The target was an acyl carrier protein from Actinomycetota, a member of the family that carries growing acyl chains between biosynthetic enzymes. The site was a mostly helical surface of aromatic, aliphatic and small residues, with a few charged ones nearby. The binder was a 117-residue nanobody.

Target sequence: MADQFAPHRYVSSALAFVAPGVDPDDLDTDLGLTTGDLQYLAASISLASGIEISDRDALGLRTVRAIEEYLARHHR

Starting nanobody: DVQLVESGGGVVQPGGSLRLSCVASGYGFRILLAGWYRQAPGKEREKVAHIDPRANADYADSAKGRFTISRDESKNTVYLQMNSLRPEDTAAYYCRAFIRETLKLYWGQGTLVTVSS

Predicted structure:
Amino acid sequence: MADQFAPHRYVSSALAFVAPGVDPDDLDTDLGLTTGDLQYLAASISLASGIEISDRDALGLRTVRAIEEYLARHHR
Amino acid sequence: DVQLVESGGGVVQPGGSLRLSCVASGYGFRILLAGWYRQAPGKEREKVAHIDPRANADYADSAKGRFTISRDESKNTVYLQMNSLRPEDTAAYYCRAFIRETLKLYWGQGTLVTVSS
Repeated sequence: MADQFAPHRYVSSALAFVAPGVDPDDLDTDLGLTTGDLQYLAASISLASGIEISDRDALGLRTVRAIEEYLARHHR
Repeated sequence: DVQLVESGGGVVQPGGSLRLSCVASGYGFRILLAGWYRQAPGKEREKVAHIDPRANADYADSAKGRFTISRDESKNTVYLQMNSLRPEDTAAYYCRAFIRETLKLYWGQGTLVTVSS
């Protein structure tokens, strides 16, 4: 089987090195990341998932829930 | 602007091996994240592998067991070692990398891999 769509896996894996103190199961708290770290997080998720996240969109994706909803909207 | 440069593509027989390399052009541009993608004629571009800053790698099912992504931090170079090559591996292979200094993801121009008798 091809890889399954796994938005939470993409986000939690990227958070492990971008912001290791963040709980990926805390869906709604602002991640508290700098602009640069938001871009880094978005880039990691883009590489893993194949879903493009523009620099502009990355700056608005400030919670785990927002990122996962973004991935779901742009999946395929 | 920063350019990613792939090398190591070519023509190889089934069962053969190739090693692809990817570097960022110019001095002072560090690769923080990287992946390899490929596009066969008539198909969508697909992920082959990616590697994170802790050297953890993830692979597409088609690559597992045959391909290895790696990073040489001292040379600022990302590799894709491709073993046991098959005709269905024929594609243009693209490096994709996130550059620390620009905070952007880039695509390389691609290197062609042809696997045929």

Numbering runs sequentially along each chain and follows no antibody scheme. Every structure and effect on binding described here was computed, not measured.

In the starting design, binder L33 in CDR1 lay against target F17, Y40, A43, S44 and L47, while CDR2 covered target F17 and A48. In CDR3, F98 met target Q39, Y40 and A43, and R96 and L105 both rested on target L47. Each mutant was built on and compared with the best design so far, called the reference.

The L103R mutant showed about the same predicted binding as the starting design. In CDR3, the leucine had only grazed target G36 and Q39, whereas arginine packed against G36 and formed a salt bridge with target D37. Binder Y37 and R54 lost their hydrogen bonds to the target backbone, which may have offset the gain. The mutation was not kept.

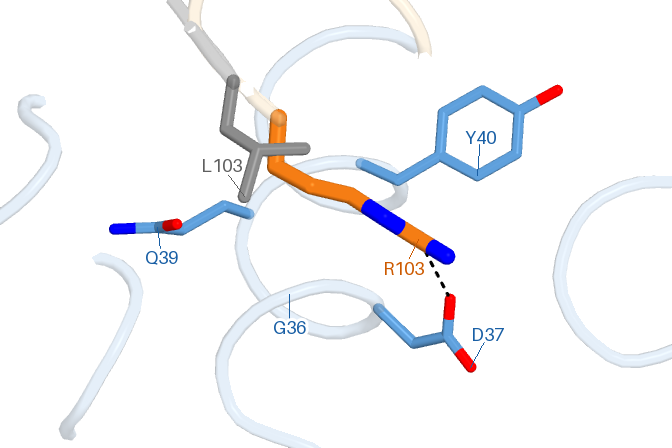
L103R beside target G36, D37, Q39 and Y40, with the old side chain in gray, the new one in orange and target residues in blue. Throughout, dashed lines are the polar contacts of just the one model drawn; a bond that most other predictions lack is treated as absent in the text.

Per the model, A34Y/F98K probably impaired recognition of the target severely. Binder A34 in CDR1 had brushed target L47, and F98 had covered target Q39, Y40 and A43. The mutant could not be placed reliably. Crowding by tyrosine or the exchange of an aromatic ring for a charge could each have been responsible.

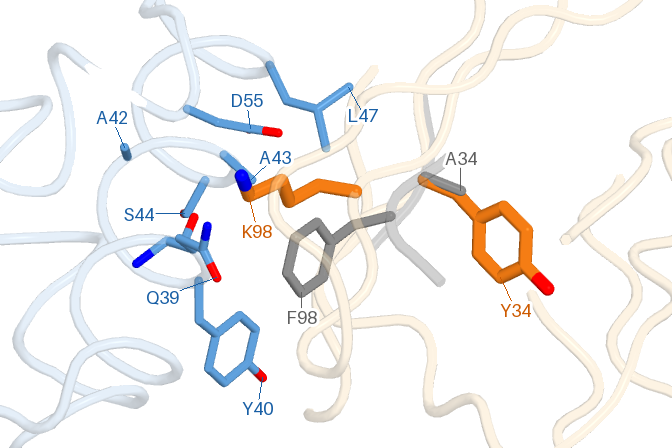
A34Y/F98K laid onto the reference pose, near target Q39, Y40, A43, S44 and L47.

R96W greatly weakened predicted binding. The binder's arginine had lain along target L47 and paired with target E52, but with tryptophan no dependable pose emerged. The broad, rigid indole may not have fitted where a flexible chain had.

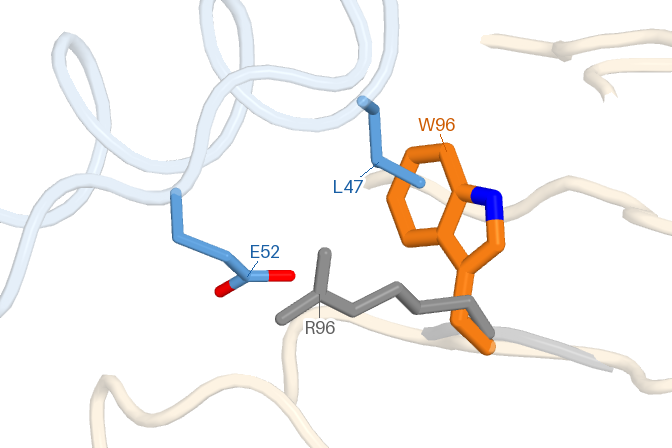
R96W superimposed on the reference pose, with target L47 and E52.

Introduced into the binder, L33I gave an improved computed affinity. Isoleucine kept the contacts with target F17, S44 and L47 but gave up Y40 and A43, and binder Y37 stopped packing against target L47. Those losses do not explain the gain, though the β-branched, still hydrophobic side chain may have fitted more comfortably between target F17 and L47. This mutant became the reference.

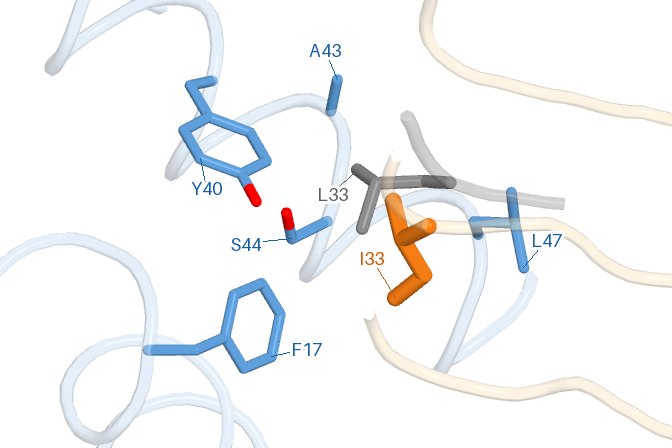
L33I among target F17, Y40, A43, S44 and L47.

Had the binder taken on G35R/L105G, the expected result would have been a large loss of binding. Binder G35 in CDR1 had lightly touched target L47, and L105 had packed against target A43 and L47. The modelled complex became uncertain. The pair put a long, charged chain into what may be a tight space and removed a hydrophobic contact, and the two effects could not be separated.

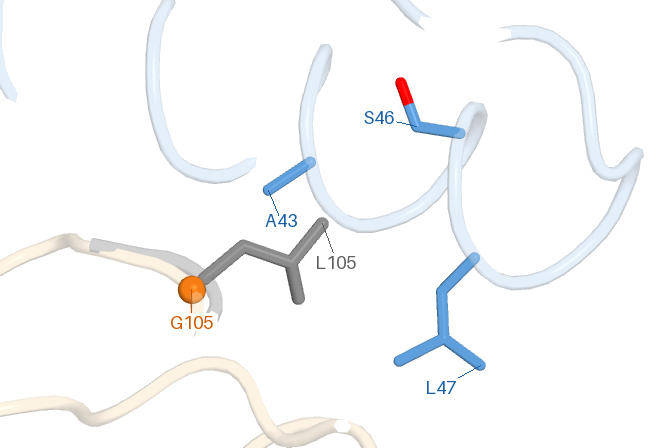
L105G laid onto the reference pose, beside target A43, S46 and L47.

Relative to the reference, G35W seemed in the model to disfavor complex formation strongly. Glycine had sat just within reach of target L47, while the tryptophan mutant had no trustworthy placement. As a single mutation, it suggested that binder position 35 had no room for bulk, either against the target or within the nanobody's own fold.

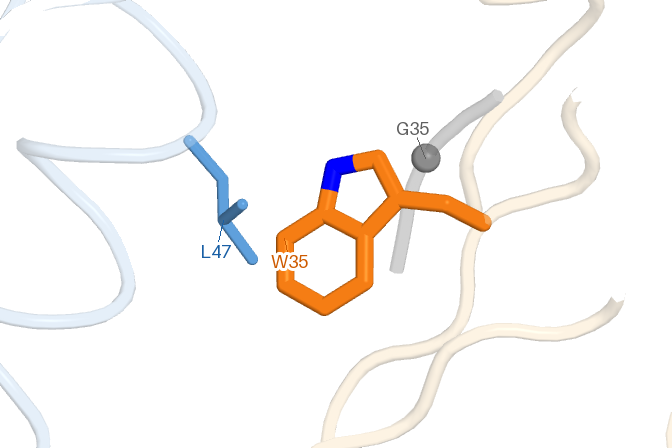
G35W next to target L47.

The R96K mutant showed reduced predicted binding. Lysine kept the positive charge, but it made no salt bridge with target E52 and only skimmed target S46 and L47. A charged group left unpaired, together with poorer cover of L47, plausibly accounted for the decline.

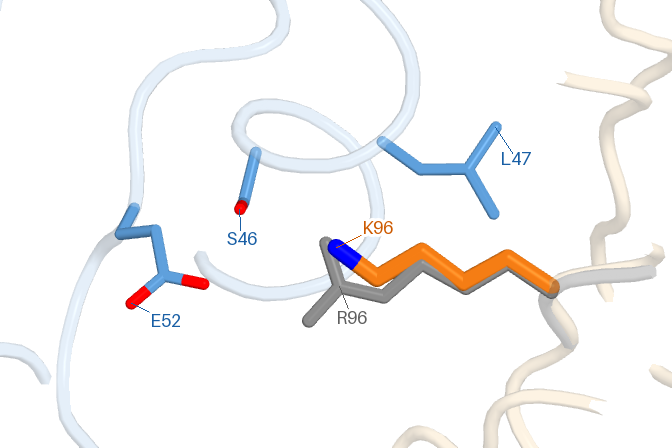
R96K with target S46, L47 and E52.

According to the model, G35M/F98L probably did major harm to recognition. The light touch of binder G35 on target L47 and the packing of F98 against target Q39, Y40 and A43 gave way to an unresolved pose. Both new residues were hydrophobic, so shape was the likelier problem: too much side chain at 35, no flat ring at 98, or both.

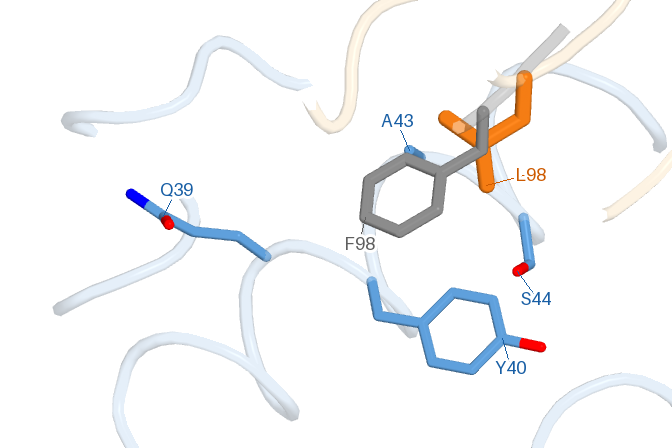
F98L facing target Q39, Y40, A43 and S44.

D58E/R96V improved predicted binding. In CDR2, D58 had paired with target R9 in the starting design but hardly reached it in the reference, and the longer glutamate formed a salt bridge. Valine at binder position 96 lost the bridge to target E52 yet stayed packed against L47, so that charge pair appeared dispensable when a compact nonpolar residue covered the leucine. This mutant alone could not divide the credit. Both mutations joined L33I in the new reference.

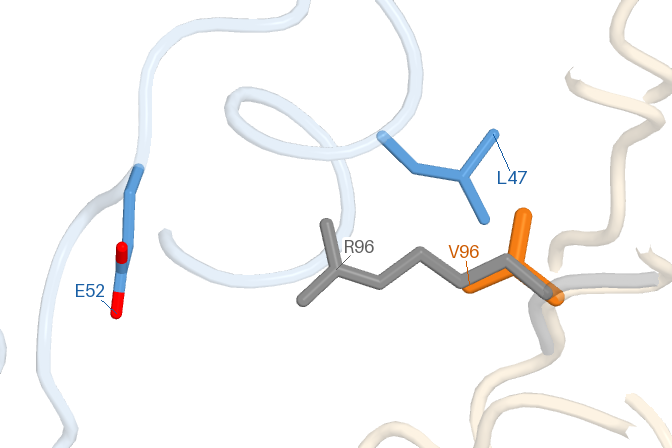
R96V near target L47 and E52.

Once introduced, I33Y/E58D left the computed affinity badly compromised. Binder I33 had nestled against target F17, S44 and L47, and E58 had paired with target R9, but the mutant yielded no credible complex. Tyrosine may have been too large for that spot, although the shorter acid was introduced at the same time.

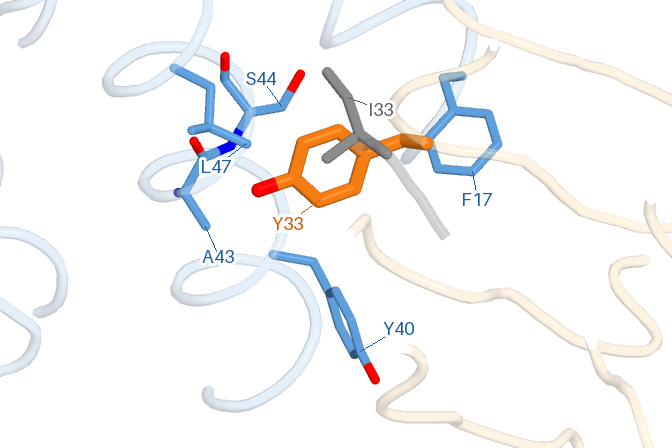
I33Y amid target F17, Y40, A43, S44 and L47.

Had the binder taken on E58D alone, essentially no change in binding would have been expected. The salt bridge with target R9 dwindled to a faint contact at little apparent cost. This pointed to R96V as the main source of the gain from D58E/R96V, and to I33Y as the cause of the loss from I33Y/E58D. The reference kept E58.

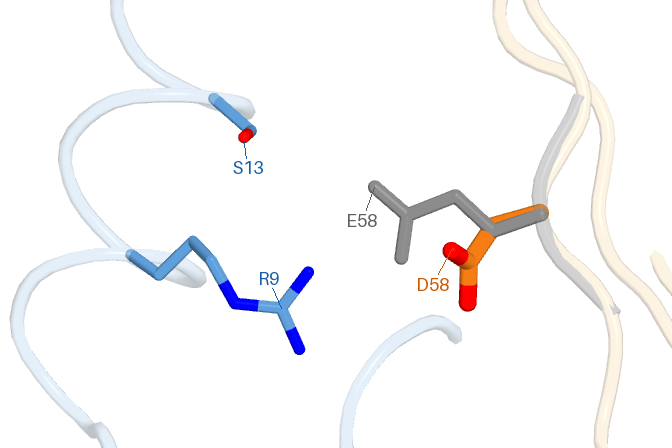
E58D opposite target R9 and S13.

Compared with the reference, I33L/L103H appeared to make the modelled complex far less favorable. Leucine retained target F17, S44 and L47 and regained Y40, histidine added target Q39 to the existing G36 contact, and binder Y37 again packed against target L47. The contacts therefore did not explain the drop. Undoing L33I probably contributed, but the histidine's share was not isolated.

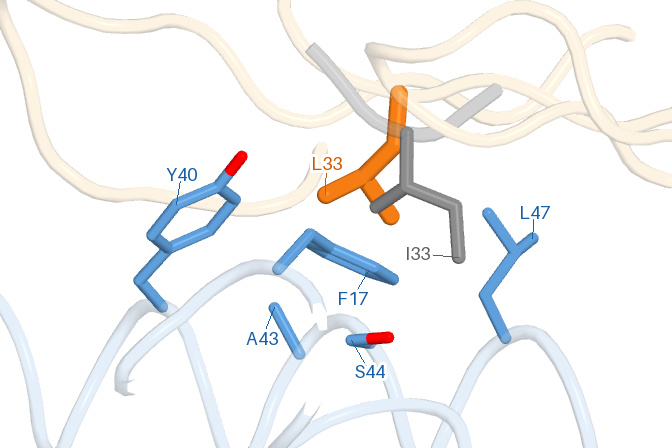
I33L with target F17, Y40, A43, S44 and L47.

The A34F/F98W mutant showed sharply reduced predicted binding. Binder A34 had sat at the edge of target L47 and F98 against target Q39, Y40 and A43, and enlarging both left the pose in doubt. Position 98 remained aromatic, which suggested overfilling at one or both positions.

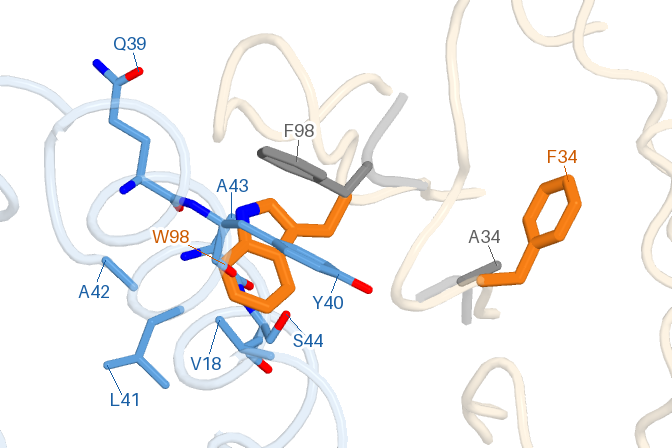
A34F/F98W overlaid on the reference pose, with target V18 and the stretch from Q39 to S44.

Per the model, L32G probably left recognition intact. Binder L32 in CDR1 had leaned on target Y40, which glycine scarcely reached. That packing seemed to add little, perhaps because binder F98 also covered Y40. The reference retained leucine.

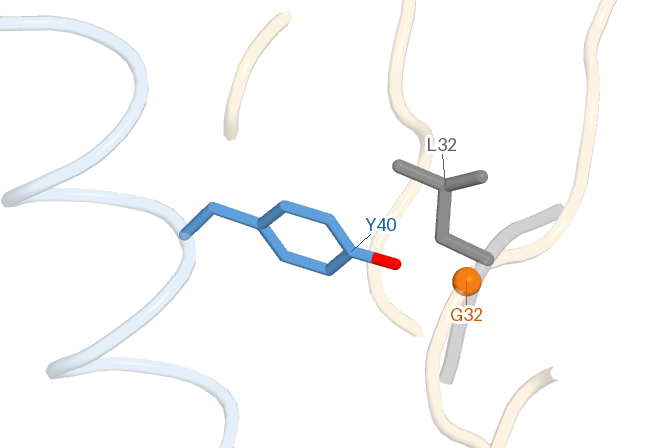
L32G beside target Y40.

L103G had no appreciable effect on predicted binding and was not adopted. Packing against target G36 was replaced by a marginal contact with target Q39. With both arginine and glycine tolerated, binder position 103 looked peripheral to the interface.

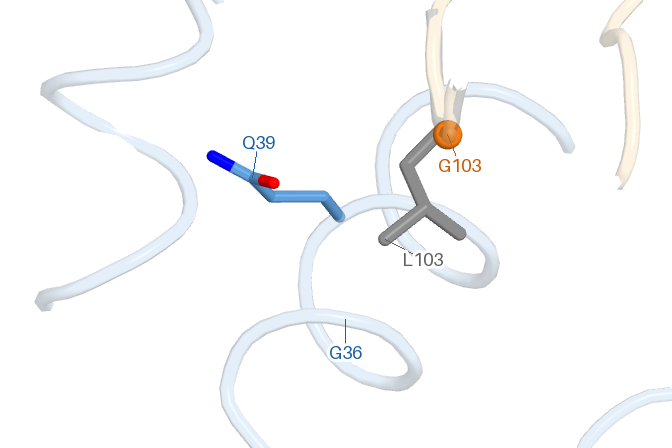
L103G near target G36 and Q39.

Placed in the binder, E58Y/L103F gave a lower computed affinity. Tyrosine lost the salt bridge to target R9 and found no stable partner, while phenylalanine sat on target G36 much as leucine had. Binder R54 also ceased to pack against target F17. Because E58D had shed the same bridge harmlessly, a disturbance of CDR2 around F17 was a more plausible cause, though neither mutation was tested alone.

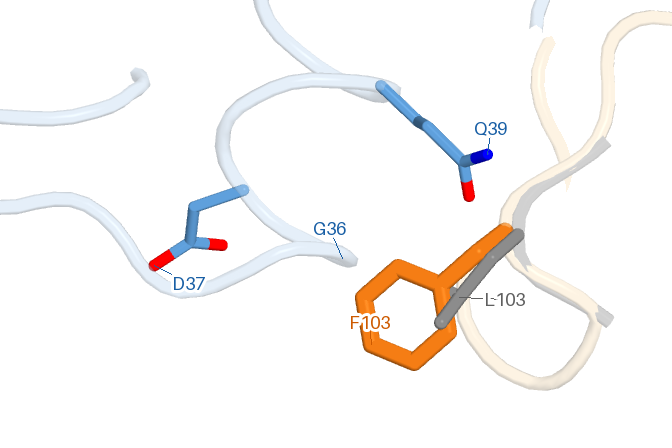
L103F alongside target G36, D37 and Q39.

Had the binder acquired L32K/I33T, the predicted result would have been a loss of binding. Lysine preserved the packing against target Y40, and threonine kept target F17 and S44 but lost L47. A new salt bridge between binder R100 and target D37 did not make up the difference. Since position 32 had tolerated glycine, the smaller, more polar residue at 33 was the likelier cause.

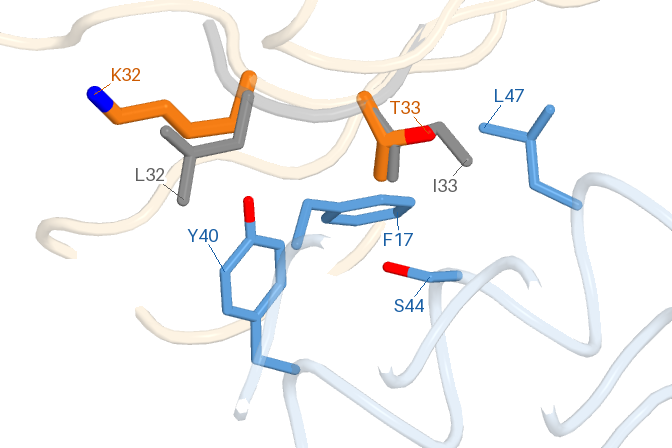
L32K/I33T with target F17, Y40, S44 and L47.

The best design overall was L33I/D58E/R96V. It had a confidently modelled interface and was predicted to bind far better than the starting nanobody.

Final sequence: DVQLVESGGGVVQPGGSLRLSCVASGYGFRILIAGWYRQAPGKEREKVAHIDPRANAEYADSAKGRFTISRDESKNTVYLQMNSLRPEDTAAYYCVAFIRETLKLYWGQGTLVTVSS

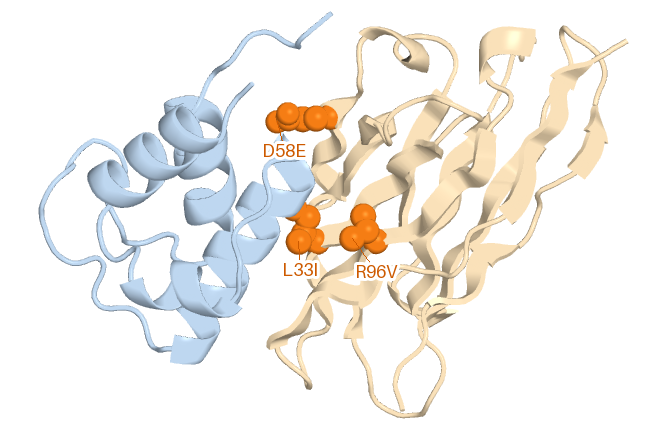
The final complex, with the target in pale blue, the binder in pale orange and the side chains of L33I/D58E/R96V as orange spheres.

Taken together, the predictions favored close-fitting nonpolar cover of target F17, Y40, A43 and L47. At binder position 33, isoleucine did better than leucine, and mutants carrying tyrosine or threonine fell behind. At 96, compact valine was favored against target L47, whereas lysine and especially tryptophan were worse than the original arginine. Binder F98 and L105 looked worth keeping, although they were only changed alongside other residues. The final model also retained contacts that no mutation tested directly: binder H50 on target L47 and A48, binder D52, P53 and R54 around target F17, and hydrogen bonds from binder Y37, K47 and R54 to the target backbone.

Binder positions 32 and 103 tolerated losing their side chains, and either acid served at 58. Extra salt bridges or more contacts were no guarantee of better predicted binding. The predictions argued most consistently against bulk near target L47, favoring small residues at binder positions 34 and 35 and no large aromatic ring at 33 or 96.